# Fitting a minibinder to an ASCH domain-containing protein

How does a binder grip a helix whose face offers little more than alanine methyl groups and a few branched side chains, with charged glutamates at one end? That was the problem posed by this site on an ASCH domain-containing protein from Paracoccaceae. Nothing was tested at the bench: the structures and all effects on binding were computed.

Target sequence: MMVAYSFQRQFIEPIQMGIRDPFADGAKLQTIRAHRKRHARAGEMLQLYCGMRTKNCMKIVPDQECEDVFNIRFEVAKSAIKDIYIGLSEPCFELPKINEFAQADGFADADAMRDFWLASHGEGLFEGVLIKWFPEEHVAARTARALAA

Starting binder: EEFLSKEEMEELKLAMKQIRKLEKNVKFELQKFIENGRKFVVLSFNLEGQQYFLVKFRGKPYWYLYFFKNGELEMKMFSSEEVREGKLKILE

Here is the predicted structure of the unmutated complex.
């Protein structure tokens, strides 16, 4: 089964980079969406578009298998994105590195992510889902590279 | 303990035993990770000067083996059945 998600133009290159080099800074391997009636589930195919429902609709990359979907919440503040909690069974844990999270979401760093969220949602609590398309073999490979260094 | 089931821990012990048959004095380092909501362990070791990483995700019936060849990261998969049957062919 397939689920489609639309992205702003600024995320085209980060998403394409995620296919070419998932370890590059700013490779986008996930999206954060507000709760809605239907989100992807692990194992379902993701259709990733820019300009969905327009004449300029573009498929950014070949369809990706959804790795995981988590509930996510965080606070958007002028100073930072704070208190990021991610949980599959609704347990939450803080991410060990906020900049790495931001880069996986297609931003240069945590400050860029904050600016985007401030502009789009303003200050306050955000609750939604985190949808990821990074296969476990890439997680294992990333960890092996880190341990070898 | 809580990262792997009892059966998975036995698989790990069997894997270590098979690796020791290849090199008796091999040193193991076992590390636990939670990445992107996934729990896994990495068994690090060296054989004949080559570094290896044997990776097990909790609840999956297989293992990944990572190593570098000519500067490139390589990967092999082994099923849990292969590990239990003494068929962990790291050097093949």

The 92-residue binder began with its sheet laid across that helix. Its F33, F40, F53, Y66 and F68 covered the target from V139 to A148, while its K60, Y62 and Y64 made polar contacts with target E136. Each mutant was built on the working design, the best so far, and compared with it.

## Y64M

Y64M left predicted binding about the same and was not kept. On binder strand 4, tyrosine had hydrogen-bonded to target E136. Methionine gave up that bond but stayed against target E136 and E137 and reached A140, suggesting that packing could stand in for the hydroxyl.

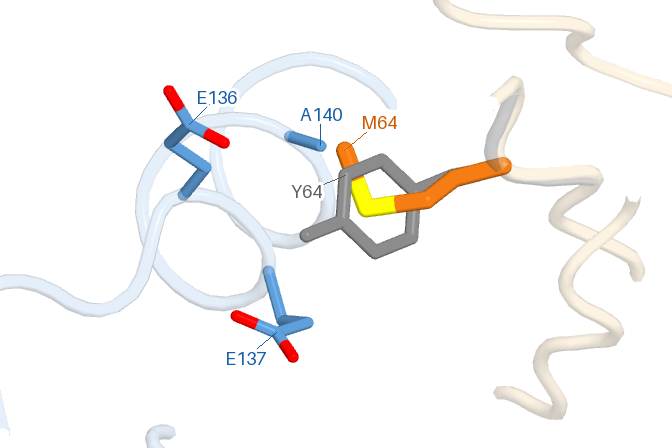
Y64M beside target E136, E137 and A140, with the old side chain gray, the new one orange and target residues blue. Only one of the repeated predictions is pictured each time, with dashes for its possible hydrogen bonds; the discussion ignores those that don't recur across predictions.

## R38Y

R38Y gave a better predicted binder and became the working design. The strand 2 arginine had formed a salt bridge with target E67. Tyrosine instead lay against target K132, E136 and V139 and hydrogen-bonded to the F134 backbone. The binder shifted, and its N36 gained a backbone hydrogen bond to target K132, so the benefit may have extended beyond the ring.

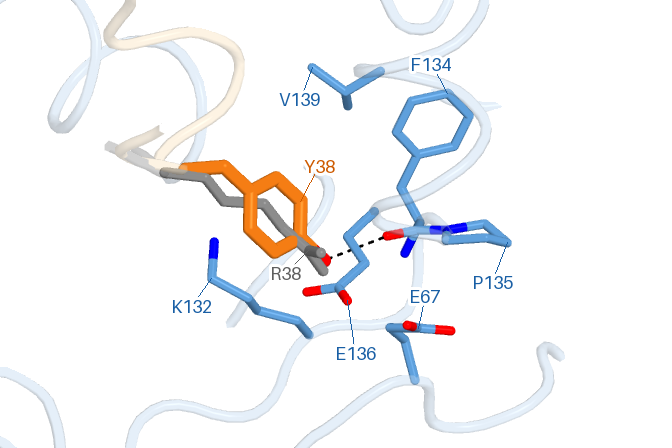
R38Y among target E67, K132, F134, E136 and V139.

## K39M and M75R

Together, K39M and M75R had a large positive predicted effect, and both were carried forward. On strand 2, lysine had only grazed target C92, whereas methionine settled against the hydrophobic loop residues F93, L95 and P96. On strand 5, arginine replaced a methionine with no lasting partner and formed a salt bridge with target E137. Both matches made chemical sense, but this mutant could not divide the credit.

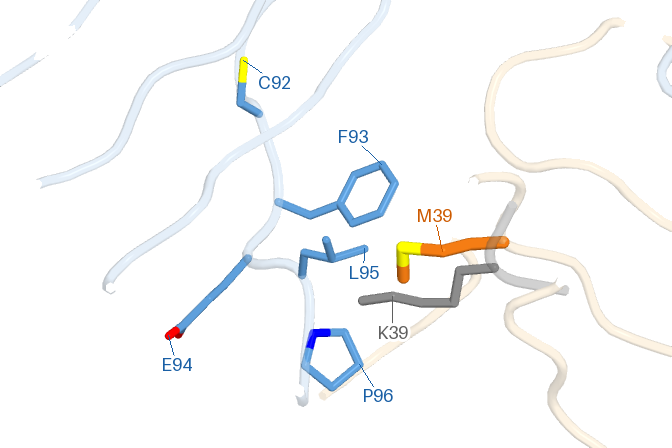
K39M beside the target loop from C92 to P96.

## G37F

G37F was expected to hurt. The loop glycine had hardly met the target, and phenylalanine reached target I86, L95, F101 and A104. Next door, however, binder N36 lost its hold on target P22 and F23. Accommodating the ring may have distorted the turn.

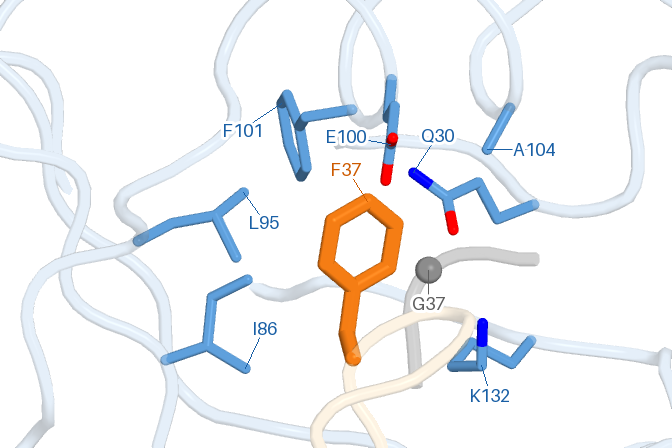
G37F near target I86, L95, F101 and A104.

## Y62N and Y64R

The mutant carrying Y62N and Y64R was a far poorer predicted binder. Both strand 4 tyrosines had hydrogen-bonded to target E136. Arginine formed salt bridges with target E136 and E137, but asparagine found no steady partner, and binder N36 and Y66 lost hydrogen bonds to the target backbone. Matching charges apparently could not cover those losses.

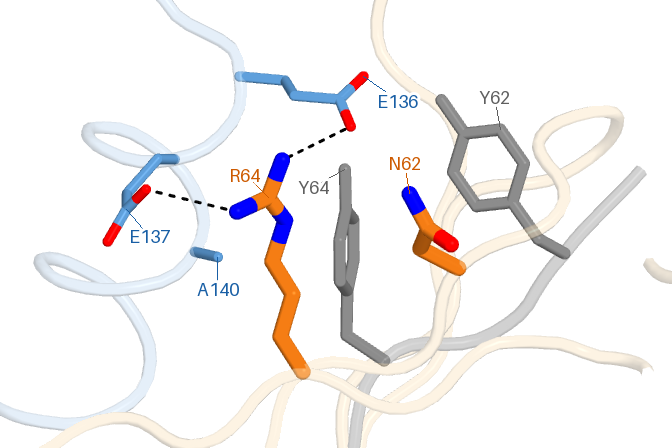
Y62N and Y64R facing target E136, E137 and A140.

## M39K and Y64L

For M39K with Y64L, the predicted effect was strongly negative. The restored lysine kept target F93 but let go of L95 and P96, while leucine retained target E137 and lost E136. Binder N36 also shed contacts. Either mutation could have been responsible.

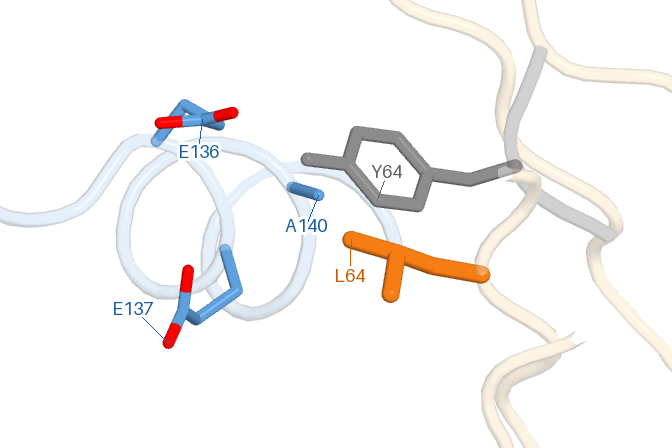
Y64L beside target E136, E137 and A140.

## I34L and Y64A

Pairing I34L with Y64A made a poorer predicted binder. Leucine on strand 1 kept target P96 and added L95, but alanine was too short to hold target E136 or E137, and binder N36 again loosened. Those losses plausibly outweighed the extra packing.

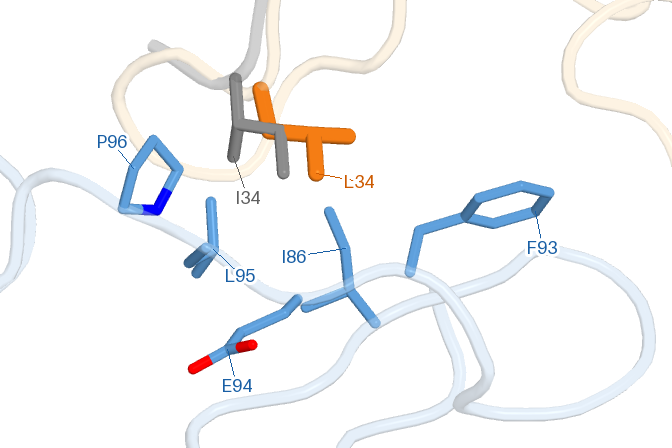
I34L near target F93, L95 and P96.

## N36S and M39K

N36S and M39K together were expected to hurt badly. In the binder loop, serine preserved the backbone hydrogen bond to target K132 but lost asparagine's contacts with P22, F23 and V139. Lysine traded target F93, L95 and P96 for L88. Both mutants restoring lysine had now fared poorly, consistent with a hydrophobic preference at binder position 39, though neither isolated it.

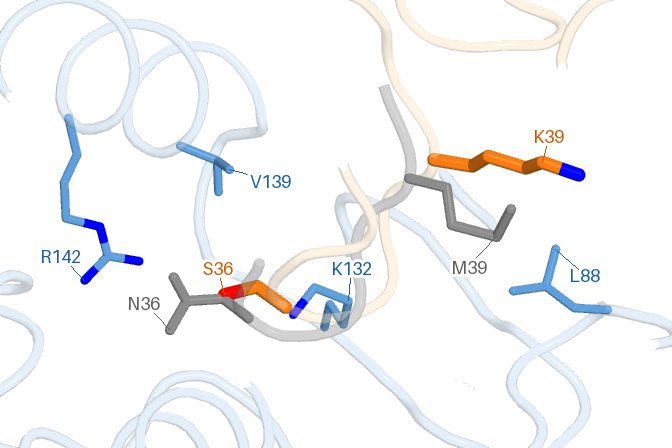
N36S and M39K with target L88, K132, V139 and R142.

## Y66I

Y66I alone had a large negative predicted effect. The strand 4 tyrosine had covered target A140, A141 and A144 and hydrogen-bonded to the E137 backbone. Isoleucine lost both that bond and A141. Alanines leave a helix backbone relatively accessible, which probably suited a long, flat ring tipped with a hydroxyl.

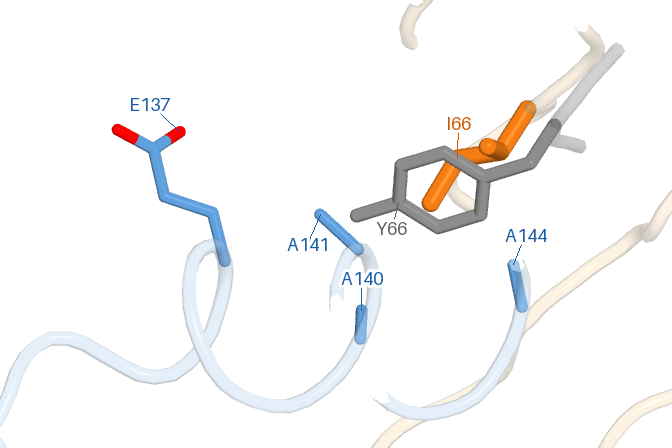
Y66I against target E137, A140, A141 and A144.

## N36R and Y38L

Combining N36R and Y38L produced a much poorer predicted binder. Arginine extended the loop's hydrogen bonding from the backbone of target P22 to F23 and A24, and exchanged V139 for L29. Leucine stayed against target K132, E136 and V139 but could not bond to the F134 backbone. The missing hydroxyl, or the cost of ordering a flexible arginine, may have been to blame.

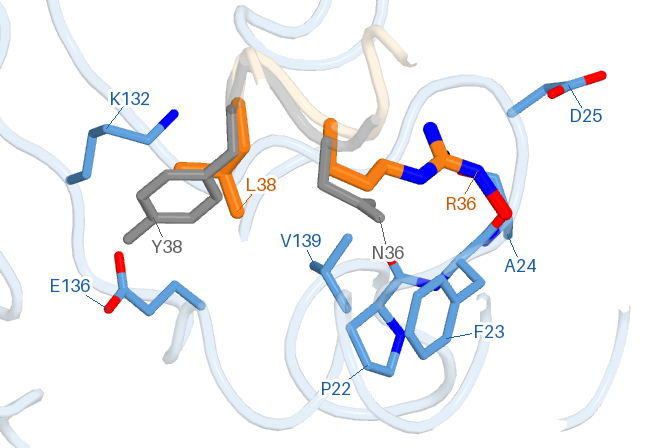
N36R and Y38L among target P22, F23, A24, K132, E136 and V139.

## I34V and R58N

I34V with R58N was expected to help greatly, and both entered the working design. Valine on strand 1 kept target P96 and added K97, while the loop asparagine touched target F93 as arginine had. Binder G37 gained a backbone hydrogen bond to target K132. Smaller side chains may have let the backbone seat better, but these modest changes did not fully explain so large a gain.

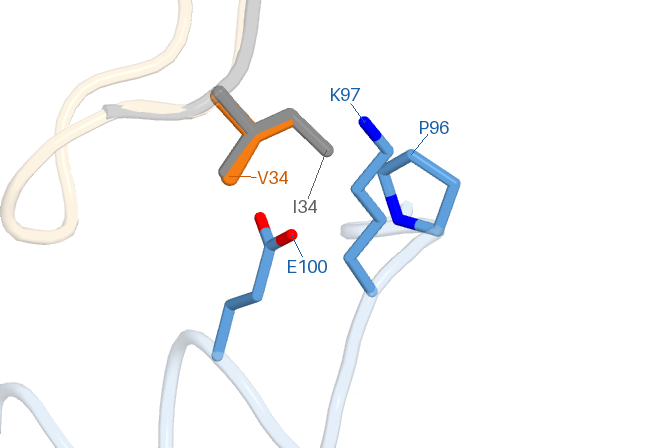
I34V beside target P96, K97 and E100.

## F3L and F53K

The predicted effect of F3L with F53K was negative. The loop leucine still met target P96, and the strand 3 lysine still lay along target A144, L147 and A148. A charge probably suited that nonpolar patch less than a ring did, although binder M39 also lost target F93, and binder F68 lost target R145.

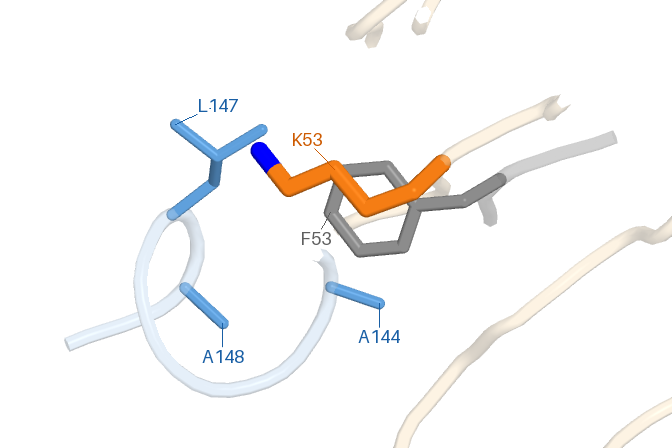
F53K against target A144, L147 and A148.

## F33Y

F33Y was expected neither to help nor to hurt, so phenylalanine stayed. Either ring on strand 1 rested on target T143 and L147, and the added hydroxyl found no bonding partner on the target.

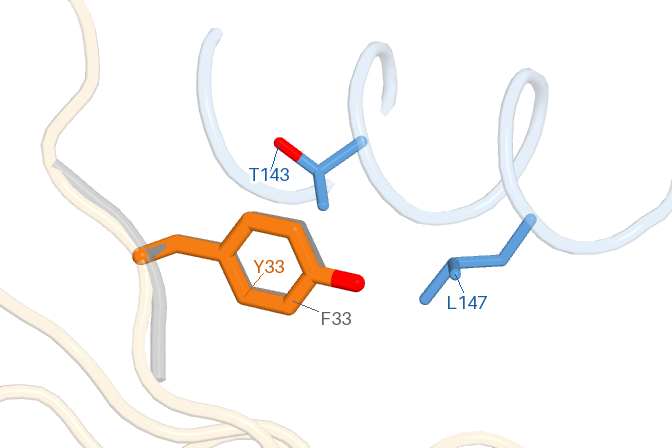
F33Y beside target T143 and L147.

## F57L

With F57L, the design became a far poorer predicted binder. The loop phenylalanine had spanned target E136 and A140, whereas leucine reached only E136. New contacts from binder Y38 and K60 did not compensate, suggesting that the ring's breadth mattered.

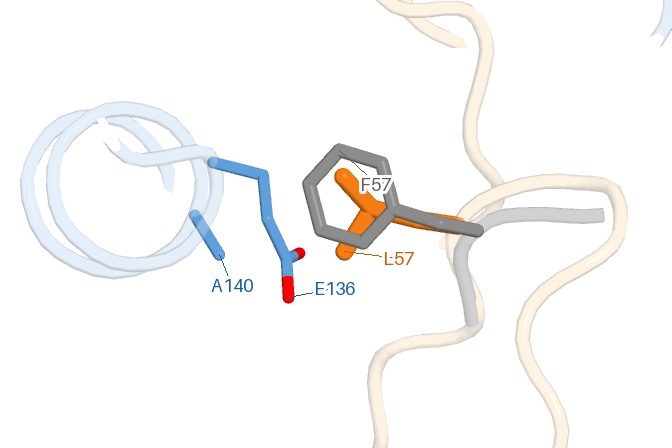
F57L beside target E136 and A140.

## F40Y and K60L

F40Y and K60L had a strongly negative predicted effect. Tyrosine on strand 2 kept target V139 and T143 and added a hydrogen bond to the threonine. The loop leucine, however, forfeited lysine's salt bridges with target D68 and E136, and binder F3, V34 and N36 lost contacts too. Removing the charge was a likely cause, though not one tested separately.

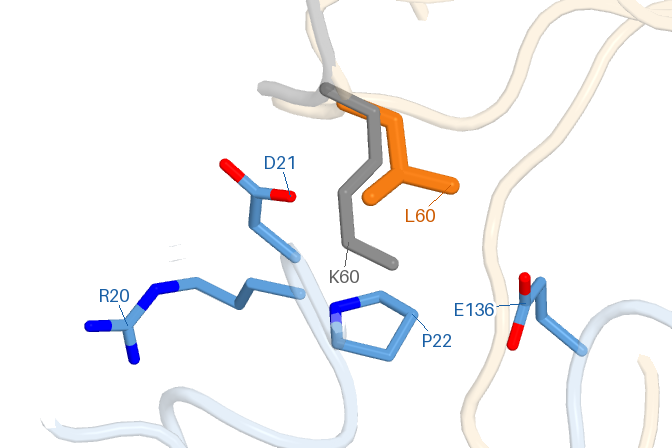
K60L with target R20, D21, P22 and E136.

## F33I and L73I

F33I with L73I was expected to hurt considerably. On strand 1, isoleucine held target T143 but lost L147, which both aromatic residues had reached. On strand 5, isoleucine kept leucine's partners, target A141 and R145. That pointed toward the lost ring without clearing L73I.

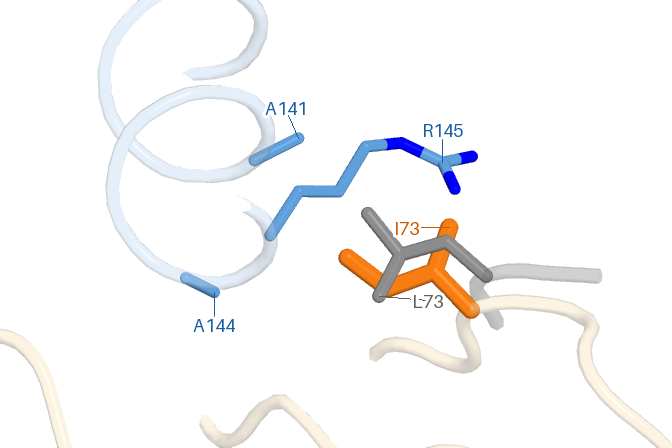
L73I near target A141, A144 and R145.

## The resulting design

The best design carried I34V, R38Y, K39M, R58N and M75R. It was a far better predicted binder than the start, with a confidently modelled interface.

Final sequence: EEFLSKEEMEELKLAMKQIRKLEKNVKFELQKFVENGYMFVVLSFNLEGQQYFLVKFNGKPYWYLYFFKNGELERKMFSSEEVREGKLKILE

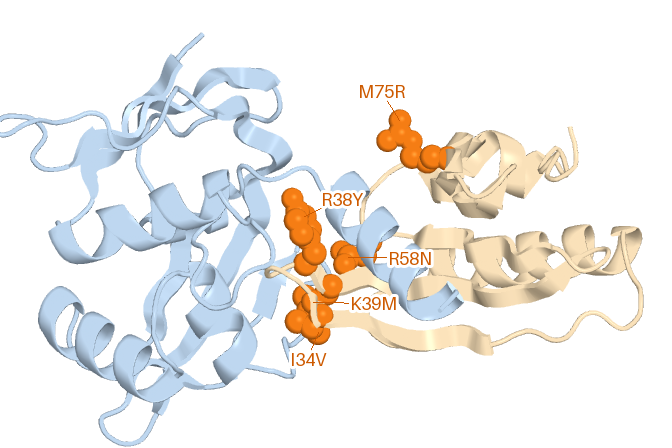
The final complex, with the target pale blue, the binder pale orange and the mutated side chains as orange spheres.

What did this target want? Along its helix, the predictions favored broad aromatic side chains, as at binder F33, F53, F57 and Y66. They favored tyrosine at binder positions 38 and 66, where a hydroxyl could reach the target backbone. Near the acidic residues they favored positive charge, with binder K60 meeting target D68 and E136, and binder R75 meeting target E137. Binder position 64 accepted tyrosine or methionine. Beside the target's hydrophobic loop, the preferred binder combination was V34, M39 and N58, although these residues, like F53 and the charges, were judged only in paired mutations.

The predictions argued against trading the helix-facing rings for branched side chains, placing lysine on nonpolar patches, and disturbing the binder's N36 and G37 turn, even when doing so offered new contacts.